# Fitting a minibinder to the helical surface of a DUF615 protein

The chemical problem at this site was how to cover hydrophobic side chains that sat among charged and polar ones. The target, a DUF615 domain-containing protein from Betaproteobacteria, presented leucines and a phenylalanine alongside arginines, glutamates and exposed loop backbone. A binder had to pack against the greasy groups without leaving the polar ones buried and unpaired.

Target sequence: MIRQVTPQEAKPSKSQRKRAMNHLQDLGEALVTLRDNEFARVKLPERLRDAVVACRLIKAHEAKRRQLQYVGRVMRELDETEFRSVLLQLQKFRPVTVSKANEATPSTSSQTSMFPQAGEKTL

Starting design, a minibinder of 67 residues: SEEERAFRRLMAEMERLLEEAAAEGLSPDVMYLVVWHVYPDRVTGGQWRAMERRYEAFVRRRARRAR

Modelled complex:
């Protein structure tokens, strides 16, 4: 029960920040896996488009994972209007779900009810 | 206090954002991601918990109506 203890109120916890980055990586992955004709139809901020295109070209697992993290970071830097616009366009081609399943769970944790449960997005 | 009033204005902003997003057809999952995008760096951990509760209440209210 964490109500009795005030962990670090100054900023979101490490767990909360990890959850946010996981969602951004999931969104970036959705952009990277769009079909070519779908990708041509979305209008992305130039910085995000460049990062996604670079990621689509990478085959090596580690380099691609690092590039996906960078895509997520670029997405975090988008302002409110840009972010909403990207999501509105993306959801037309890919249903966007949050912590629906633990398939893409970053930890692949069949263990525990998944760390996302601590965030209560569901689960 | 002035911090509390600023936070109340931030929550009202969040609710307007959510109403606009819902009207545009964004799914509840996408709306959650928008909230996570805009607010975590603008609030403390305790304020974030209050904001999450307000968001959850919003979603439950809409789910009840959409049922």
């Amino acid at each position: 029960m964490i109500r009795q203890v005030t962990p670090q109120e100054a900023k979101p916890s490490k767990s909360q920040r990890k959850r946010a980055m996981n969602h951004l990586q999931d969104l970036g992955e959705a952009l990277v896996t769009l079909r070519d004709n779908e990708f041509a139809r979305v209008k992305l901020p130039e910085r995000l488009r460049d990062a996604v295109v670079a990621c689509r070209l990478i085959k090596a697992h580690e380099a691609k994972r690092r590039q996906l993290q960078y895509v997520g970071r670029v997405m975090r830097e988008l302002d409110e209007t840009e972010f909403r616009s990207v999501l509105l366009q993306l959801q037309k081609f890919r249903p966007v779900t949050v912590s629906k399943a633990n398939e893409a769970t970053p930890s692949t944790s069949s263990q525990t009810s998944m760390f996302p449960q601590a965030g209560e997005k569901t689960l | 206090s002035e911090e509390e009033r600023a936070f109340r204005r931030l929550m009202a902003e969040m609710e307007r954002l959510l109403e606009e997003a819902a009207a545009e057809g964004l799914s509840p999952d996408v709306m959650y991601l928008v909230v996570w995008h805009v607010y975590p760096d603008r609030v403390t951990g305790g304020q974030w918990r209050a904001m999450e509760r307000r968001y959850e209440a919003f979603v439950r209210r809409r789910a009840r109506r959409a049922r």

All structures and binding effects described here were computed, and none was measured.

In the starting model, binder helix 2 lay across the site, with V30, L33, V34 and H37 facing a patch formed by target L27, F83, L87, V96 and V98. Helices 1 and 3 and the connecting loops reached the margins. Each variant was made from, and compared with, the best design so far, called the baseline.

## D29M + Y32H

D29M + Y32H was predicted to weaken binding greatly. Both original side chains, early in helix 2, had rested on target V98, and D29 had also met target T97 and hydrogen-bonded to the V98 backbone. Methionine cannot replace that side-chain bond, which may have contributed, but the variant could not be placed reliably on the target. The starting design remained the baseline.

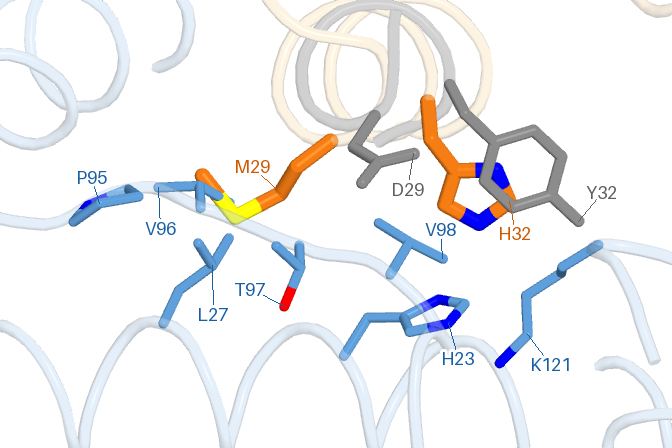
D29M + Y32H overlaid on the baseline pose near target T97 and V98, with old side chains gray, new ones orange and target residues blue. These views use one predicted model apiece and draw its polar contacts as dashes; some don't hold up in repeat predictions, and the text doesn't count them.

## D29P + L33P

The D29P + L33P variant was predicted to bind more weakly and was dropped. It removed the aspartate again, along with a leucine that had fitted against target H23, L27 and V98. No dependable pose emerged. Proline lacks a backbone amide hydrogen, so at position 33 it may also have disturbed the helix.

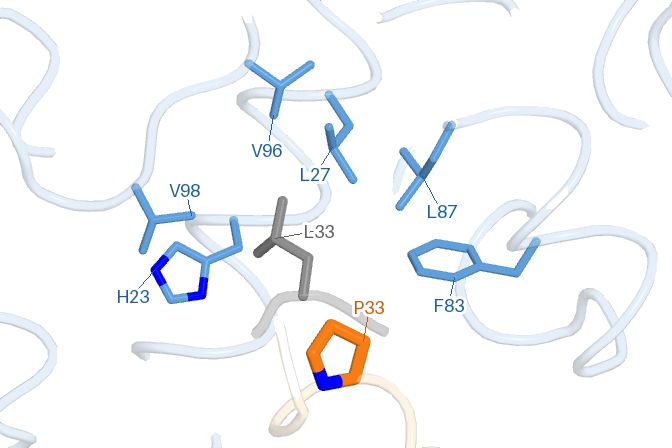
L33P overlaid on the baseline pose among target H23, L27, F83 and V98.

## E20I + W48Y

With E20I + W48Y, predicted affinity decreased sharply, and the baseline stood. Binder E20 in helix 1 had only grazed target R84, while W48 in helix 3 had lain against target Q16. Losing a charge or shrinking an aromatic face could have mattered, but these modest contacts did not explain so large a loss, and the new pose was uncertain.

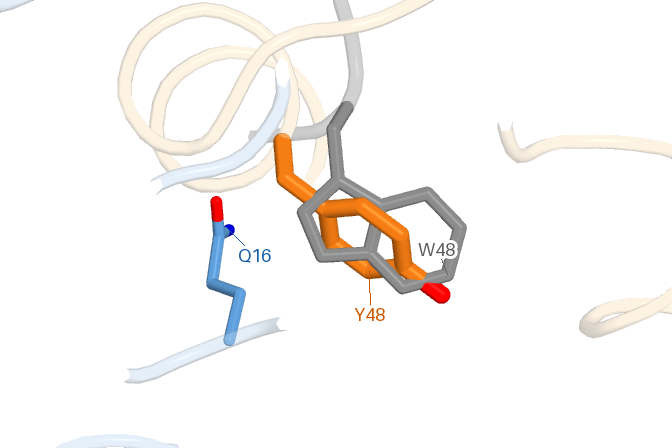
W48Y overlaid on the baseline pose beside target Q16.

## G25T + R49F

G25T + R49F was predicted to be strongly deleterious and was not kept. Binder G25, in the loop after helix 1, had hydrogen-bonded through its backbone to target Q91, whereas R49 had no lasting partner on the target. Threonine may have resisted a turn that glycine allowed, though there was no trustworthy complex in which to check this.

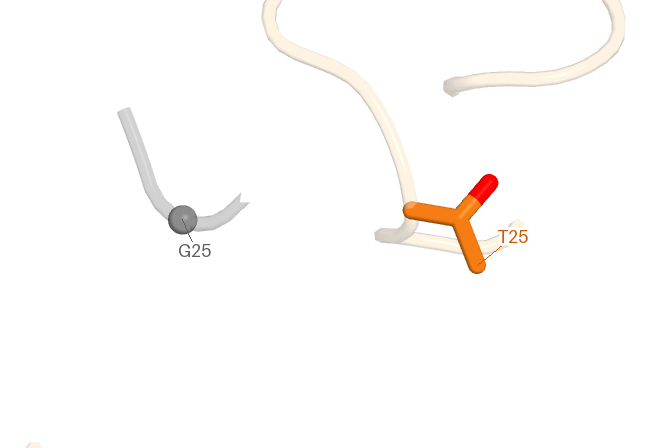
G25T in the binder loop, overlaid on the baseline pose.

## V43E + E52A

The V43E + E52A variant was far inferior by the score and was discarded. Binder V43 had brushed target P12 from a loop, and E52 in helix 3 had formed a salt bridge with target R19. Either the added loop charge or the deleted bridge could have been responsible, since the binding mode was left unresolved.

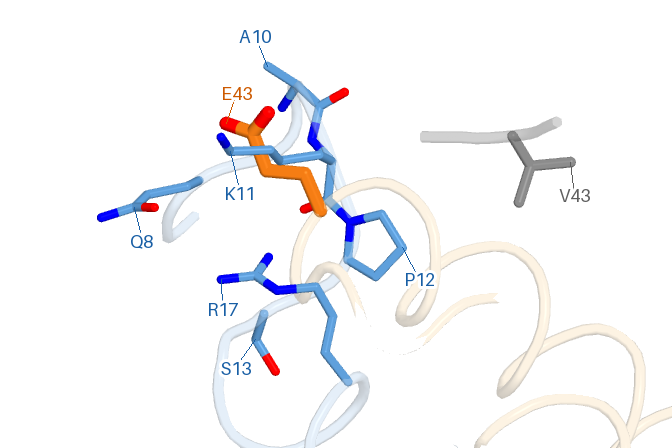
V43E overlaid on the baseline pose near target K11, P12 and R17.

## A6R + A21S

Predicted affinity increased with A6R + A21S, which became the baseline. Neither helix 1 alanine had engaged the target consistently, and nor did the new R6. Binder S21 now just reached target R84, and binder L26 gained packing against that arginine. A small adjustment around it may have helped, although the two swaps were not separated.

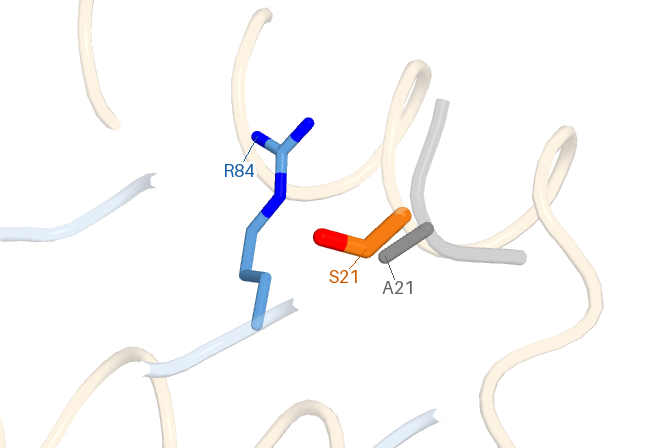
A21S beside target R84.

## S21N + L33I

S21N + L33I was predicted to bind much more weakly, so neither swap was retained. Asparagine enlarged the side chain next to target R84, and isoleucine reshaped the one against target H23, L27 and V98. Isoleucine is as hydrophobic as leucine but branches nearer the backbone, so shape may have mattered here. The new contacts could not be assigned with confidence.

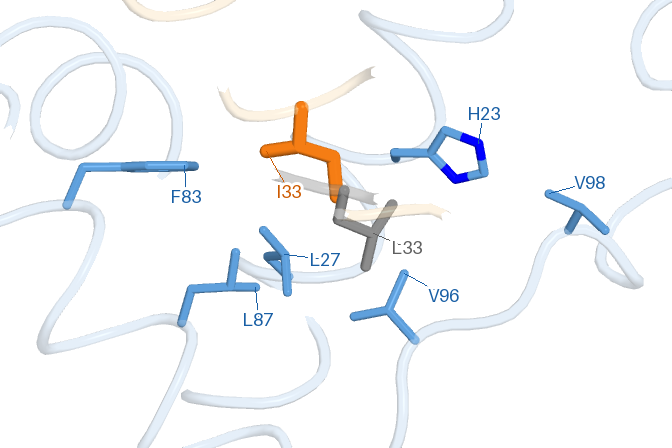
L33I among target H23, L27, F83 and V98.

## L33A + V34P

Predicted affinity fell steeply for L33A + V34P, and the baseline was unchanged. Binder L33 and V34 had formed a hydrophobic ridge, with the valine against target F83 and R84. The variant found no convincing pose, plausibly because alanine cut back the ridge while proline strained the middle of helix 2.

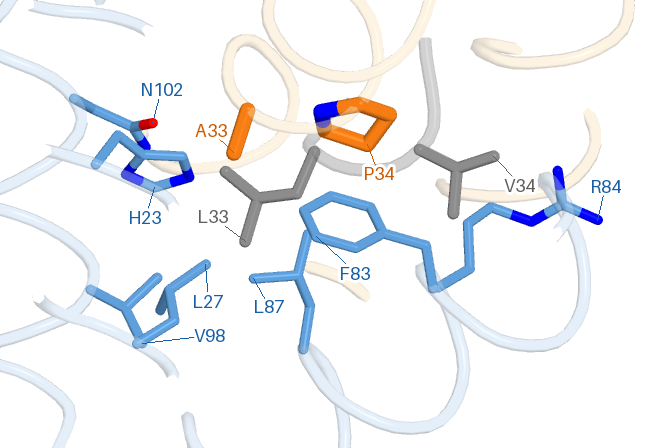
L33A + V34P near target L27, F83, R84 and V98.

## V30I + V38Q

V30I + V38Q was inferior by the score and was set aside. Binder I30 kept the valine's contacts with target L87 and V96 and added Q91, while binder Q38 still lay against target E80. Binder H37 even gained hydrogen bonds to the backbone of target M75 and R76. The contacts did not explain the loss: a busier interface was not necessarily a better one.

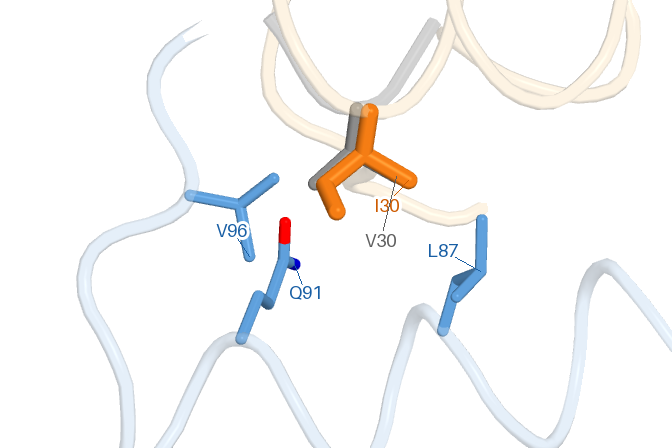
V30I beside target L87, Q91 and V96.

## E24Q + H37P

E24Q + H37P was predicted to be highly deleterious and went no further. Binder E24 had paired with the charge of target R84. Binder H37 had nestled against target R76 and F83 and hydrogen-bonded to the L78 backbone. Losing the salt bridge, losing the imidazole or kinking helix 2 could each account for the poorly defined complex.

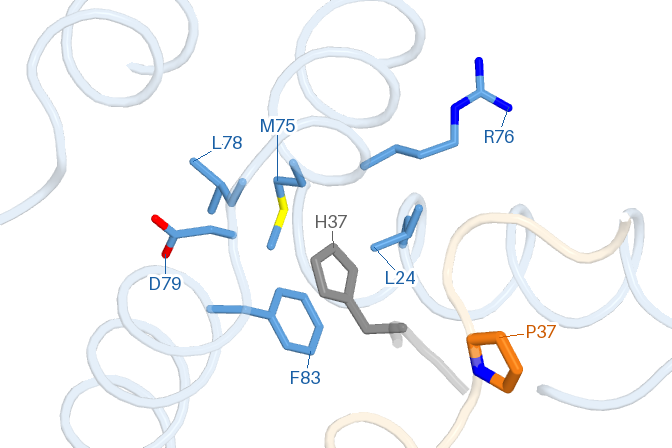
H37P overlaid on the baseline pose near target R76, L78 and F83.

## S21Y + P40T

The S21Y + P40T variant was predicted to bind far more weakly and was rejected. Binder S21 and P40 had made only glancing contacts, with target R84 and P12 respectively. Tyrosine might have crowded the first site, or threonine loosened the loop at the second, but without a reliable pose both remained guesses.

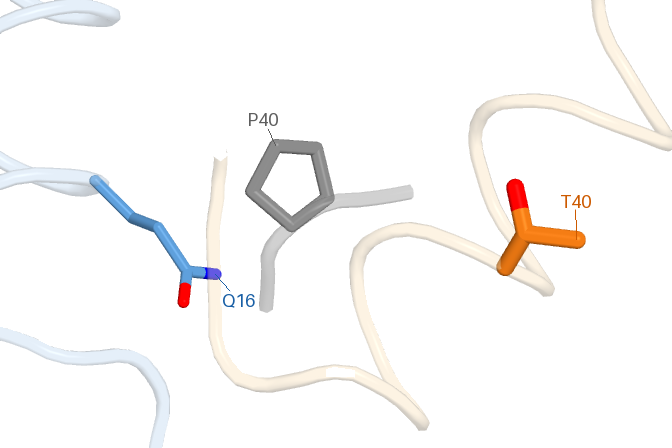
P40T overlaid on the baseline pose beside target Q16.

## E20I + L33I + H37I + E52Q

Together, E20I + L33I + H37I + E52Q were predicted to weaken binding severely, and none was kept. In the baseline, binder E20 and E52 had formed salt bridges with target R84 and R19. Both charges disappeared, along with the histidine's hydrogen-bonding ring and the leucine's shape. Any relief of repulsion between binder E20 and target E80 apparently did not compensate, and the placement became uncertain.

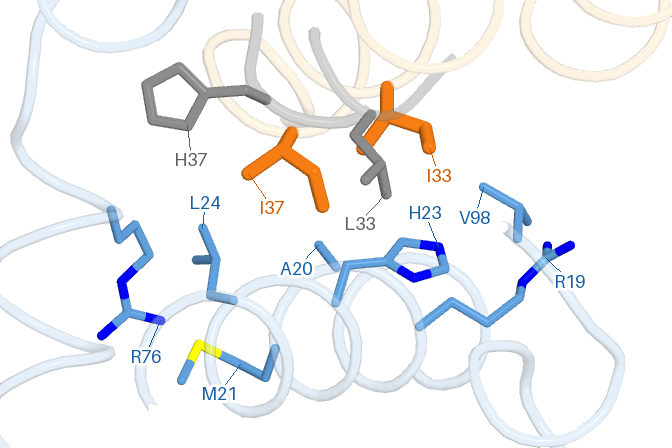
H37I + L33I overlaid on the baseline pose near target H23, L24, R76 and V98.

## L17I + L33V

L17I + L33V was much inferior by the score, leaving the baseline in place. Binder L17 had leaned from helix 1 onto target E80 and R84, while L33 occupied the patch around target L27. The model gave no firm arrangement for their replacements. Both were beta-branched, a shape that suits helices less well than leucine and may have packed poorly.

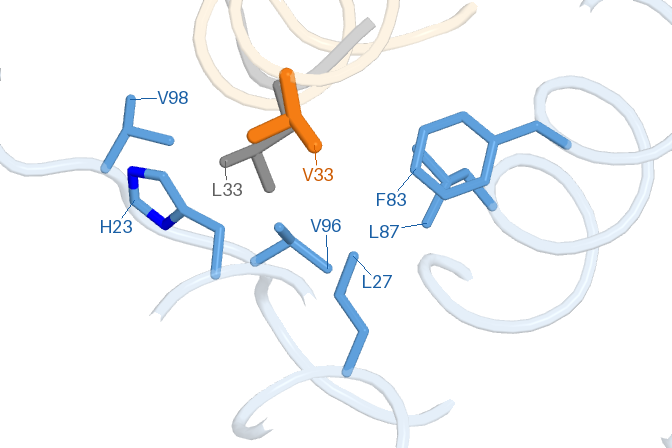
L33V among target H23, L27, F83 and V98.

## L33S + H37F

A large decrease in predicted affinity followed L33S + H37F, which was dropped. Serine offered a small polar group where leucine had covered target L27 and V98. Phenylalanine preserved a ring but could not make histidine's hydrogen bond to the target L78 backbone. Either could have contributed to the lack of a settled pose.

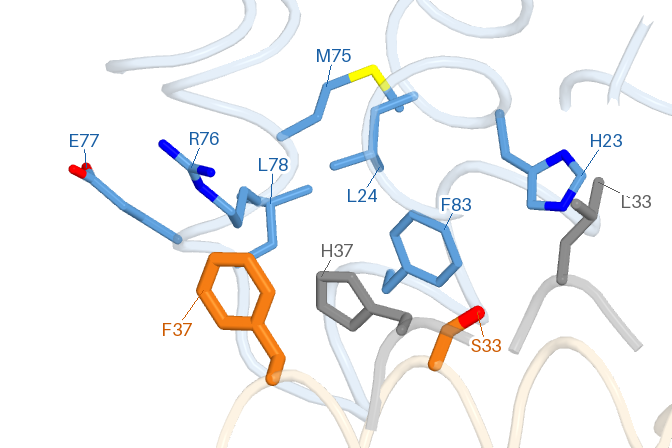
H37F + L33S overlaid on the baseline pose near target H23, R76, L78 and F83.

## V30E + E52P

V30E + E52P was predicted to weaken binding markedly and was not adopted. Glutamate put a charge where valine had met target L87 and V96, a setting in which burial is probably costly. Proline removed the bridge to target R19 and may have distorted helix 3. The resulting complex was too uncertain to interpret further.

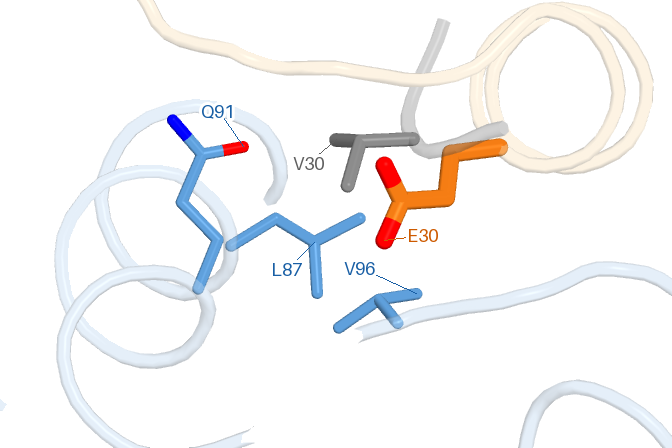
V30E overlaid on the baseline pose beside target L87, Q91 and V96.

## V30A + T44S

The V30A + T44S variant was predicted to bind more tightly, and both swaps entered the baseline. Binder A30 still reached target L87 and V96, and binder L26 gained contact with L87. In the loop, S44 gave up the threonine's contact with target E9. A smaller residue at 30 may have let its neighbours settle, consistent with the isoleucine and glutamate results, though each came with another swap.

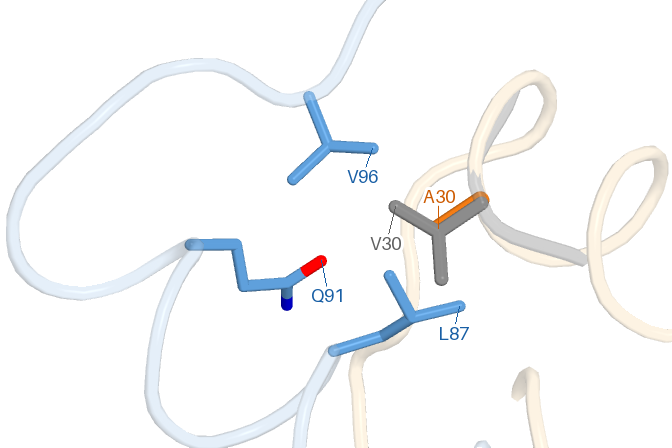
V30A beside target L87, Q91 and V96, with the old binder overlaid on the new pose.

## P40T + D41F

P40T + D41F was predicted to be beneficial and was carried forward. Binder D41, paired with target R76 at the start, had by now formed a salt bridge with target R17. The pose shifted, and F41 packed against target P12 and R17, while T40 lightly touched target P12 and Q16. Arginine offers a hydrocarbon stem and a flat head that may have suited the ring. P40T had also appeared with S21Y, so that earlier loss probably reflected the tyrosine or the different context.

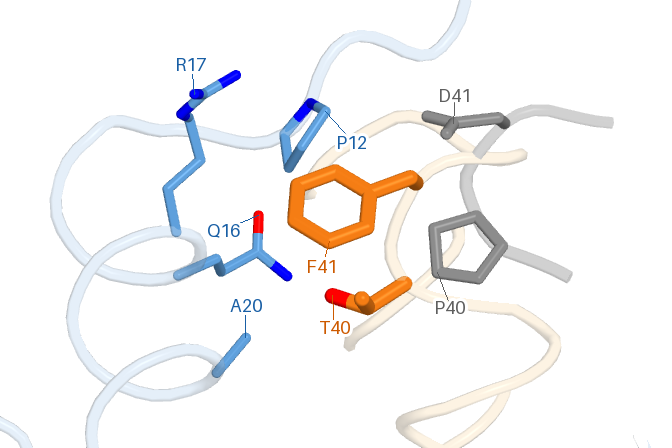
D41F + P40T near target P12, Q16, R17 and A20.

## W36M + V38T + G45P + E56R

W36M + V38T + G45P + E56R was predicted to strengthen binding and became the baseline. Binder W36 had spread over target Q16, R19, A20 and H23. As the pose shifted again, the slimmer, flexible M36 lay against target A20, H23 and L24. Binder T38 eased away from target E80, and R56 skimmed target M114. Binder P45 met target S13, where glycine had grazed target K11 and Q16. It sat at the start of helix 3, a position that generally accommodates proline.

Elsewhere, binder H37 gained hydrogen bonds to the backbone of target M75 and R76, F41 traded target P12 for M21, and A30 lost target L87. The benefit may have come from this overall reseating and could not be credited to one swap.

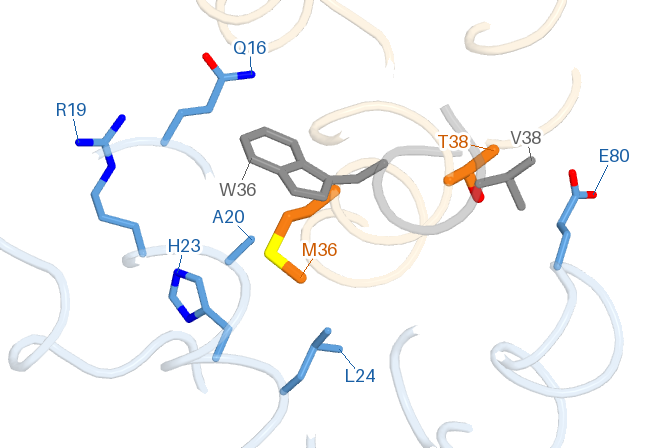
W36M + V38T near target A20, H23, L24 and E80.

## E3T + A63Q

E3T + A63Q was predicted to be neutral, and the baseline was retained. Binder E3 had made faint contact with target E9 and A10, which threonine lost, and position 63 had no stable contact before or after. Both appeared peripheral to the interface.

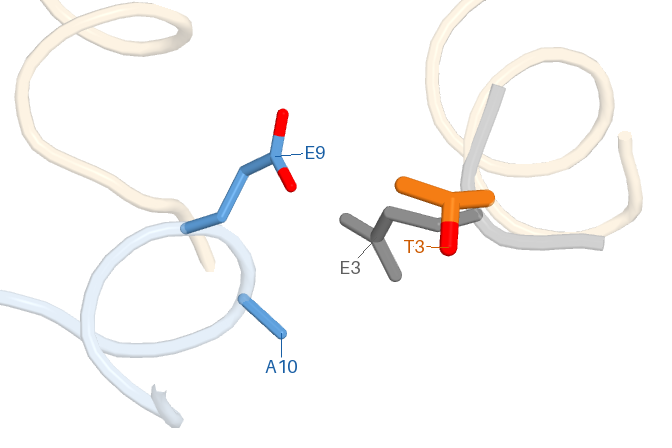
E3T near target E9 and A10.

## The resulting design

The best design carried A6R + A21S + V30A + W36M + V38T + P40T + D41F + T44S + G45P + E56R. It was predicted to bind far more tightly than the start, with a confidently modelled interface.

Final sequence: SEEERRFRRLMAEMERLLEESAAEGLSPDAMYLVVMHTYTFRVSPGQWRAMERRYRAFVRRRARRAR

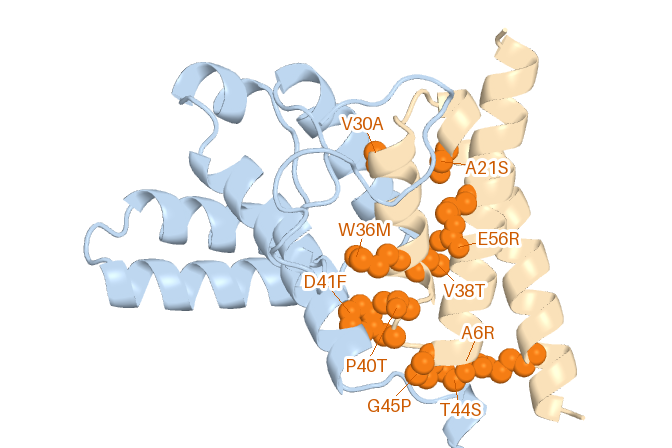
The final complex, with the target pale blue, the binder pale orange and side chains that differ from the start as orange spheres.

## What this target wants from a binder

The predictions favored an intact helix 2, with L33 against target H23, L27, F83 and V98, and V34 against target F83 and R84. Binder H37 supplied a ring that could both pack and hydrogen-bond to the backbone of target M75, R76 and L78, while binder D29 held the backbone of target V98. The favored combination also had a small nonpolar residue at 30, a flexible hydrophobe at 36 and an aromatic at 41, the last against target R17, A20, M21 and R76.

At the margins, the favored model surrounded target R84 with the binder's acidic E20 and E24 and hydrophobic L17 and L26. Loop backbone at binder G25 and S27 bonded to target Q91, and binder T40 and V43 bonded to target Q16, with binder W48 packed alongside.

The predictions disfavored variants that replaced L33, even conservatively, or altered G25, D29, H37, W48 or E52. The same held for those with larger residues than serine at 21, a charge at 30, or proline inside a helix. Because swaps always came in groups, these preferences remained inferences about individual positions.